The target was type-1 glutamine synthetase 1 (glnA1) from Dictyostelium discoideum: PRNSLQRAIDRLKNKFGISLKGSFEEEFYLIKKGDNNNSSVASLLNSIEKLDHGTFANYHSLDCYGDILEKITNALEEQGLPIEQLLSESGSGQFEITIDYTDIMEACDRHIIVRQTINSIASYNGYIATFIPKPFDGLVGSGCHAHLSLWDTNDSNLTPDANGECGLSLVNQFFIGGLLKHSKSLTALFNTTPNSYKRLKPFYWSGCNVSWGLDNKESFIRIPSSPFSATDGCSNFEIKTIDHTSNPYLAMAGIIHAGFDGIENSIAPPPPTSLFDQSVLNNQLIPSNFEDAIQSLKENHYLCENIGNDISNAFIHVKLAENKILKELSDDDQILKLLELF

The starting binder was this nanobody, numbered sequentially along its chain: QLQLVESGGGLVQAGGSLRLSCTASGFTYTMGWFRQGPGKEREFVAYISWSGKSTYYADSVKGRFTISRDNAKNTLYLQMNSLKSEDTAVYYCAASITYYGSHLWSEGKYDYWGKGTRVTVSS

This is the structural model for those sequences.
Amino acid sequence: PRNSLQRAIDRLKNKFGISLKGSFEEEFYLIKKGDNNNSSVASLLNSIEKLDHGTFANYHSLDCYGDILEKITNALEEQGLPIEQLLSESGSGQFEITIDYTDIMEACDRHIIVRQTINSIASYNGYIATFIPKPFDGLVGSGCHAHLSLWDTNDSNLTPDANGECGLSLVNQFFIGGLLKHSKSLTALFNTTPNSYKRLKPFYWSGCNVSWGLDNKESFIRIPSSPFSATDGCSNFEIKTIDHTSNPYLAMAGIIHAGFDGIENSIAPPPPTSLFDQSVLNNQLIPSNFEDAIQSLKENHYLCENIGNDISNAFIHVKLAENKILKELSDDDQILKLLELF
Amino acid sequence: QLQLVESGGGLVQAGGSLRLSCTASGFTYTMGWFRQGPGKEREFVAYISWSGKSTYYADSVKGRFTISRDNAKNTLYLQMNSLKSEDTAVYYCAASITYYGSHLWSEGKYDYWGKGTRVTVSS
């Protein structure tokens, strides 16, 4: 898979002189190990501190977890991983960490280290860190959002254009057009378990609409704005659906080949959407289950051939078998099994 | 709605010492002190990490000021020794509930601010 990503990087660079930089927003829950073995989903949920009394919930989550969060950040910095930020997310006991953006191969390598470090530090200090996409039905899911930008051979950011749609250059719009064209197939690479699809629901801000737009949290592609977007354009774009069940190297190889198709064939994306534009919500959704996503990938000969037919075939075979096994488990037993993996 | 309350300001002769305190109503990652002298822009003084292990000082106060915190009391301190007339300013406590990896001397990295406490250093 890492070699497949390197081929994709080289292909984009050789044809168009473009390189990709990015970072991941790593969302996860911290669960304190109880005196009574955390052997059920209910016991795990009881171990998460809930603050639903009209108080400052993000503030209380940080107050309870300050020591473990500092140990995590210190460990990452000691390993040379430049943390951009860590903050409390919407769910009780949920956090997000972002590492400074860099070239995309290194960003993927850093993603692996971040997850390993968080898991190790949590375990050593009496916690379970979980990256499961939807561990608790009543709480917000966990994503692994990718922020990406296109750069030329002079290390200049090609993504922004203040005069372009949503503040983006035309080449970046074509990249997005390719991403949207291939979005259903990419979902198989991004969201590889039955649990993933419990998170990918309309109105959950998971990005399940095959659309794009400025600050649109319901779109597959969100364009983050800044105070300077009107004068400088928007510096990056965000893919919202990716979760931690993905192999980052395969997911990113798929992204690059999809975007390559968009640029090579000048595929304009559809008009952008806003969060509340009902007239545009007739757009297609990404697949609602893994079987439909993987079928779309199987039929996508372009992505499979460029990723590598042997790699694509192995991925499809293994993930279908894994999904079958997981679907035989009760919802709770699936969560307990996934805790071993994510 | 984190609240930061500074105390300890006052009038002090040059060469003297003063200790500022800032009590936070809850958890903070980074805490810092900024100051604004008469007719000047607000400037960075010092910051301290949650554990107290990482501290930084503006060059103008390095060696004379010491920042510390007591997490059991949610209180930040600034011990100011060898005070000079140019240290006259309103001193502001600042805090962040977001961890930032760099540029912690920038005001934009701090989410919450106290109302300030005045320090006047007489000659």

All the structures and outcomes here came from computation, and none was measured.

The first design combined Y47→S, Y100→R and G108→D, and was predicted to be neutral. Neither it nor the starting nanobody could be placed reliably on the target, so there were no contacts to compare. The start remained the reference, our best design so far.

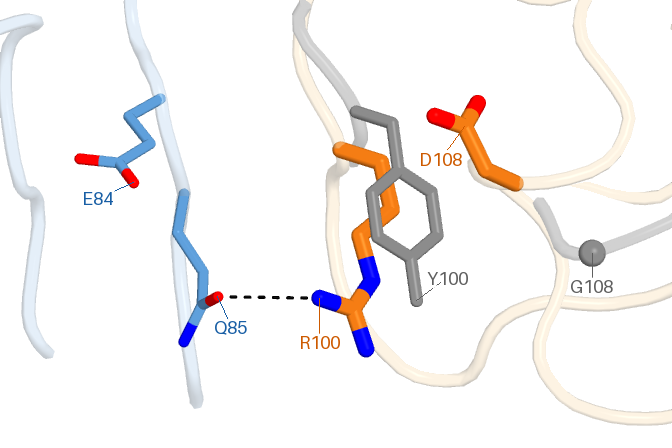
Y100→R and G108→D are shown with target E84 and Q85, with old side chains gray, new ones orange and target residues blue. Here and below, any dashes link polar atoms that lie close in one sampled model; some don't hold up in repeat predictions, and the text doesn't count them.

With T98→V and H103→Y, predicted affinity stayed just as poor. The nanobody still had no convincing position, and both edits were dropped.

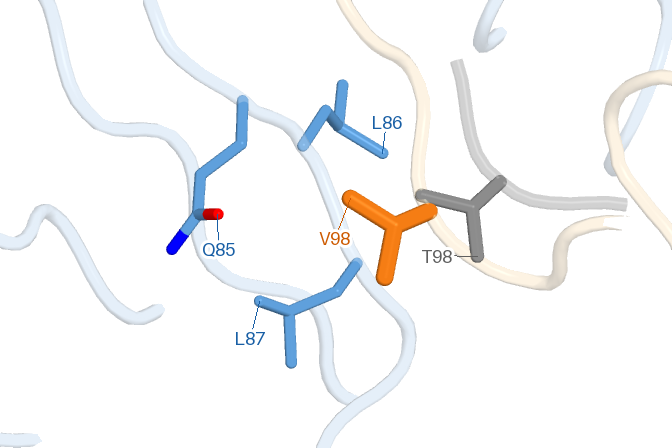
T98→V is shown with target Q85, L86 and L87.

Y99→T, tried alone, was also predicted to be neutral. Trading the aromatic ring for a small polar side chain left the placement unresolved.

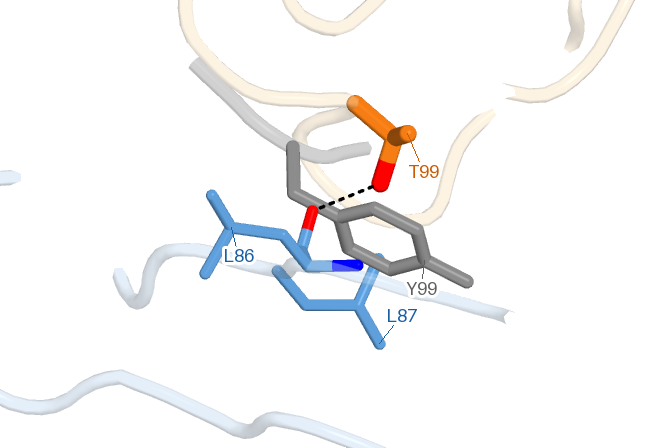
Y99→T appears with target L86 and L87, the old binder overlaid on the new pose.

Next came W50→R with T98→V, and predicted affinity increased. A credible interface emerged: binder R50 formed a salt bridge with E70 on a target helix, while binder V98 rested against L87 on a target strand. Both pairings made chemical sense, one joining opposite charges and the other nonpolar surfaces. Valine had not helped alongside H103→Y, which suggested a role for arginine, but neither edit was tested alone. This became the reference.

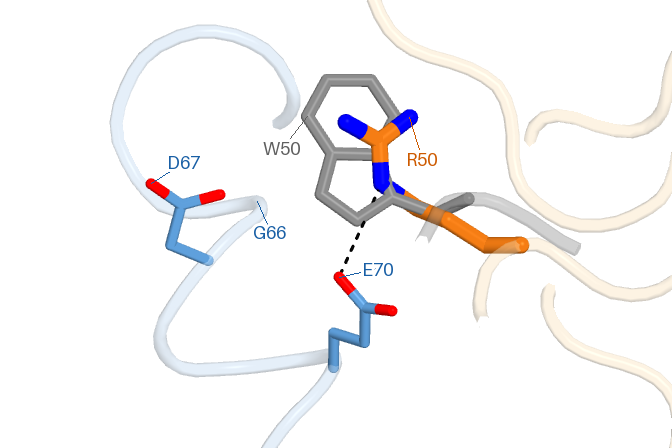
W50→R is shown with target G66, D67 and E70.

For Y47→S, K53→G and K109→A, the predicted effect was negative. The binding position became uncertain, although none of the replaced residues had consistently touched the target. Direct contacts did not explain the loss.

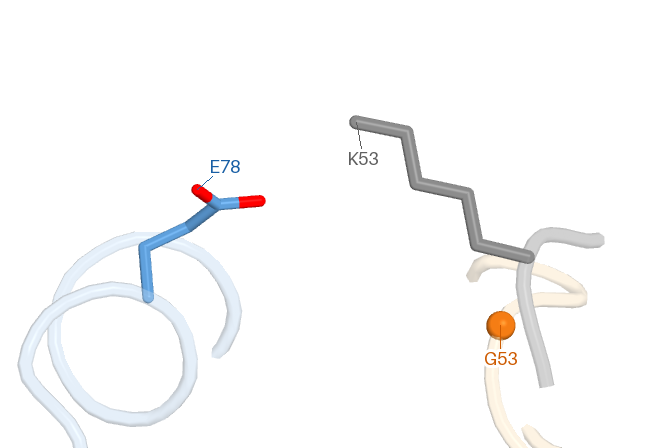
K53→G is shown with target E78.

Y29→L, Y99→I and Y100→S together were expected to reduce affinity. In the reference, binder Y29 lay against target L62, and binder Y100 against target Q85. Binder Y99 nestled among target T73, I83 and L86, hydrogen-bonding to E77 and pairing backbones with L86. The edited nanobody had no dependable placement. Losing three rings, and a hydroxyl able to bond with E77, was a plausible cause, though no single edit could be blamed.

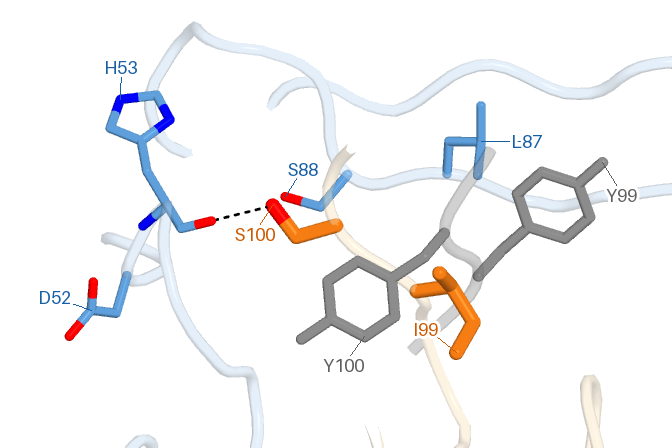
Y99→I and Y100→S appear with target D52, H53, L87 and S88, the old binder overlaid on the new pose.

Another design joined Y47→S to the reversions R50→W and V98→T, and predicted affinity decreased. The interface was no longer well defined. Tryptophan could not supply a positive charge for target E70, and threonine brought a polar group to the position facing target L87, so either reversion might have contributed.

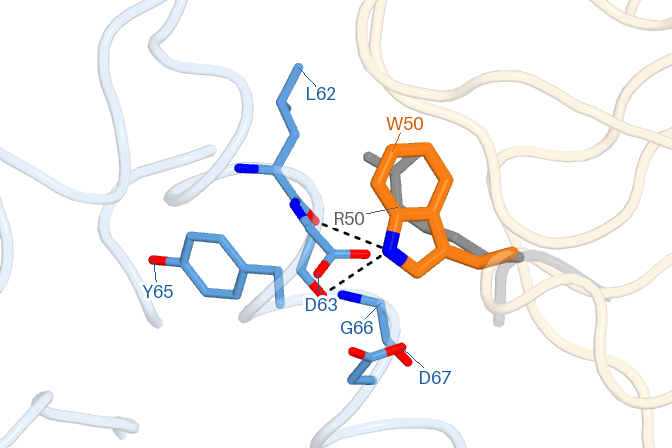
R50→W appears with target L62, D63, Y65, G66 and D67, the old binder overlaid on the new pose.

The combination of Y47→S, S102→R and K109→D was predicted to be deleterious. These positions had made no persistent contact in the reference, leaving it unclear why the nanobody lost its placement.

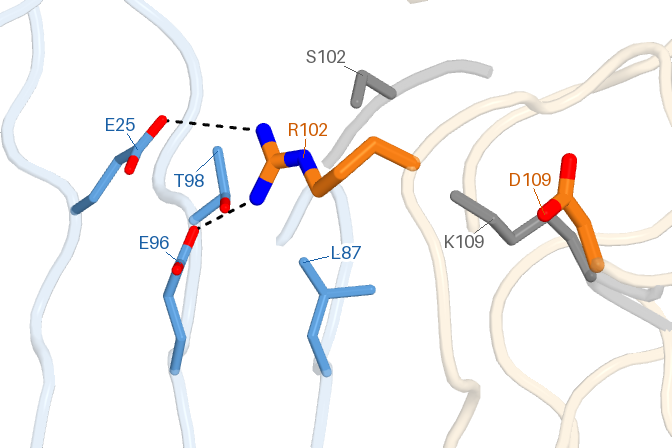
S102→R and K109→D appear with target E25, L87, E96 and T98, the old binder overlaid on the new pose.

With Y47→S, K53→G, S102→R and K109→D, predicted affinity was higher than the reference's. None of the four engaged the target consistently, before or after. Yet only K53→G separated this design from the previous one, so glycine mattered in this combination, perhaps by allowing a different loop shape. All four edits entered the reference.

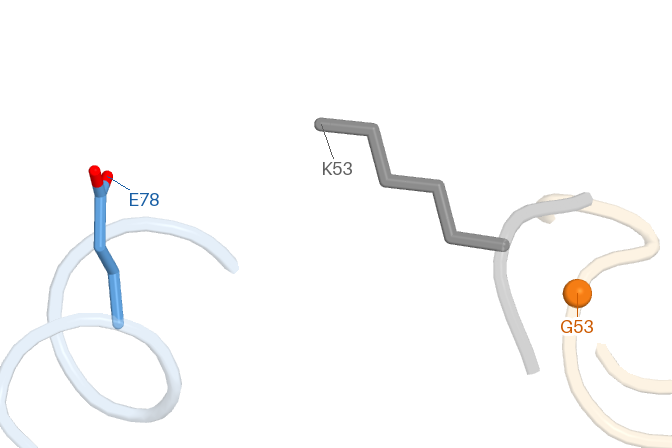
K53→G is drawn with target E78.

The single reversion R102→S lowered predicted affinity. Binder R102 had no regular partner on the target, but with serine the complex became uncertain. Arginine therefore mattered in this background, for reasons the contacts did not reveal.

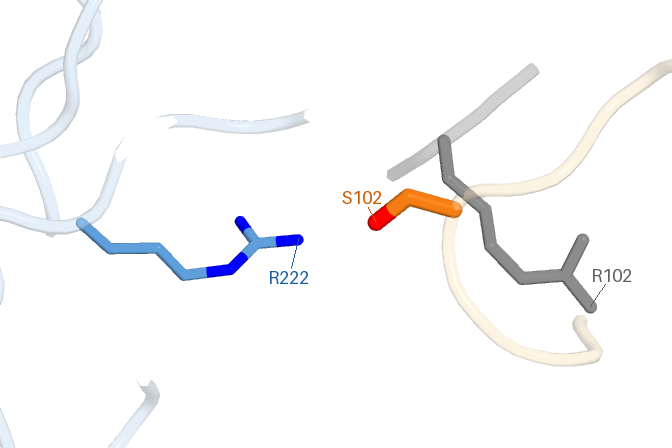
R102→S appears with target R222, the old binder overlaid on the new pose.

For I97→Y, the predicted effect was negative. Binder I97 had fitted against target A57, Y59 and L62. With tyrosine, the nanobody sat differently, and the new residue touched target G66 and hydrogen-bonded to its backbone. The ring was probably too bulky for the original hydrophobic patch, and the reference kept isoleucine.

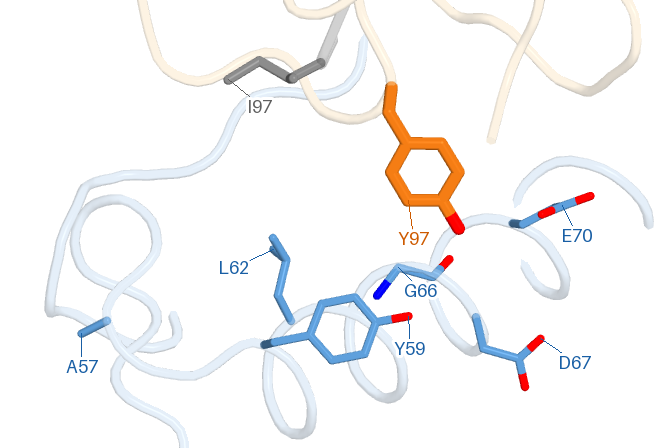
I97→Y is shown with target A57, Y59, L62, G66, D67 and E70.

Predicted affinity decreased with S51→R, V98→I and R102→S. Of the replaced residues, only V98 had a consistent partner, target L87, and no reliable complex remained afterward. Because R102→S had been unfavorable alone, this design said little about the other two edits.

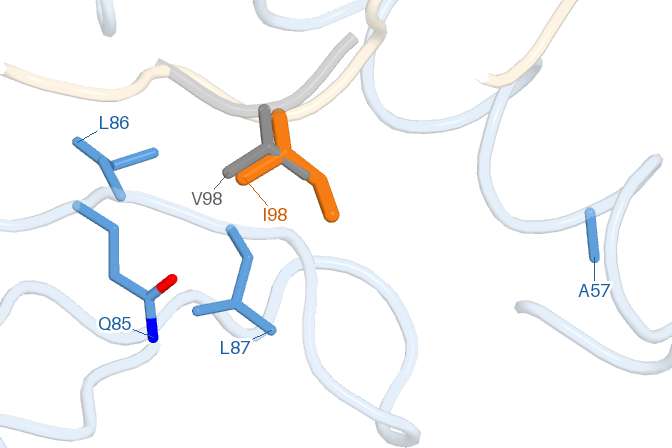
V98→I is shown with target A57, Q85, L86 and L87.

T28→I, Y29→W and W105→T together were expected to enhance affinity greatly. Where binder Y29 had touched only target L62, W29 reached L62, L69 and E70. Its broader ring system plausibly covered more of the helix, burying leucine surface and the carbon chain of the glutamate. Binder positions 28 and 105 made no lasting contact in either form, so W29 was the likeliest contributor, although it was not isolated. All three edits were carried forward.

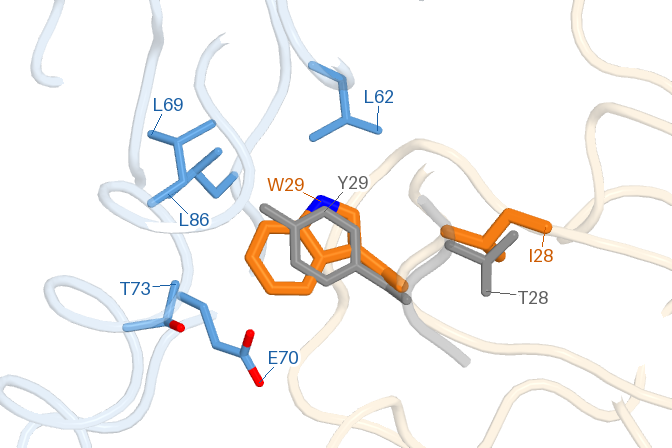
Y29→W and T28→I are shown with target L62, L69, E70, T73 and L86.

G26→H with I97→V left predicted affinity about the same. Binder G26 had only grazed target Y59 and D63, whereas histidine lay against both and hydrogen-bonded to D63. Binder V97 kept isoleucine's contacts with target Y59 and L62 and added A57 and N58. Elsewhere, binder Q1 and L2 gained backbone hydrogen bonds to target Y59, but binder F27 lost its own, and R50 lost its packing against target E70. Gains and losses apparently balanced, and the reference stood.

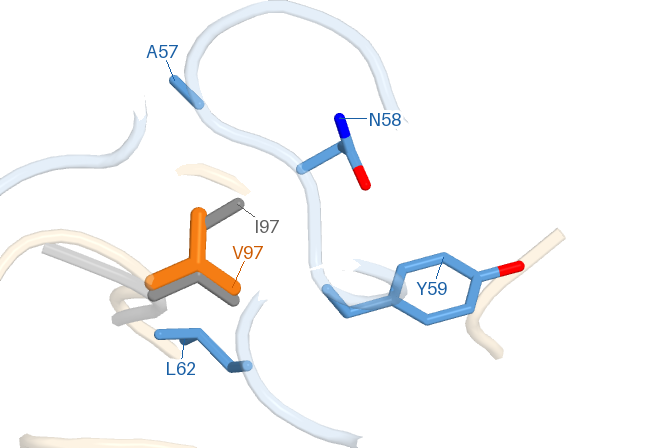
I97→V is shown with target A57, N58, Y59 and L62.

The best design overall carried T28→I, Y29→W, Y47→S, W50→R, K53→G, T98→V, S102→R, W105→T and K109→D. Its predicted affinity was far higher than the start's, although its interface was modelled with only moderate confidence.

Its sequence was: QLQLVESGGGLVQAGGSLRLSCTASGFIWTMGWFRQGPGKEREFVASISRSGGSTYYADSVKGRFTISRDNAKNTLYLQMNSLKSEDTAVYYCAASIVYYGRHLTSEGDYDYWGKGTRVTVSS

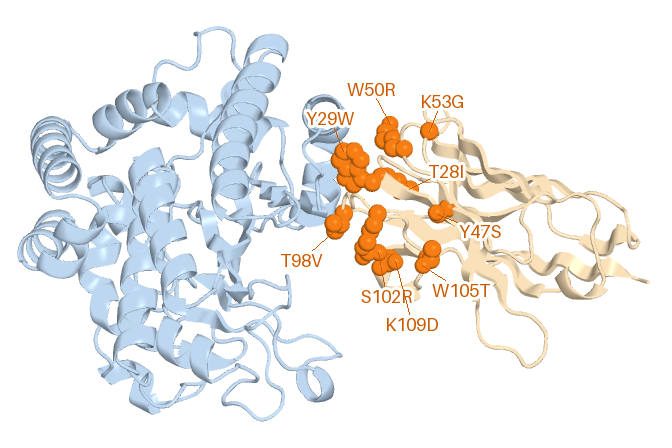
The whole final complex is shown with the target pale blue, the binder pale orange and side chains that differ from the start as orange spheres.

So what did this target want? Along its helical surface, the predictions favored large aromatics beside a positive charge: binder W29 across target L62, L69 and E70, binder F27 against L62 and G66, and binder R50 paired with E70. Around target Y59 they favored aliphatic side chains, with leucine at binder position 2 and isoleucine, or possibly valine, at 97.

Along the target strand, they favored nonpolar V98 against target L87, aromatic Y100 against target Q85, and Y99 both packing and bonding to target E77, with the backbones of binder Y99 and G101 hydrogen-bonded to the target's. Binder G53 and R102 helped in combination, despite lacking consistent contacts. The predictions argued against tyrosine at binder position 97, returning 102 to serine, reverting 50 and 98 together, or removing the rings at 29, 99 and 100 all at once.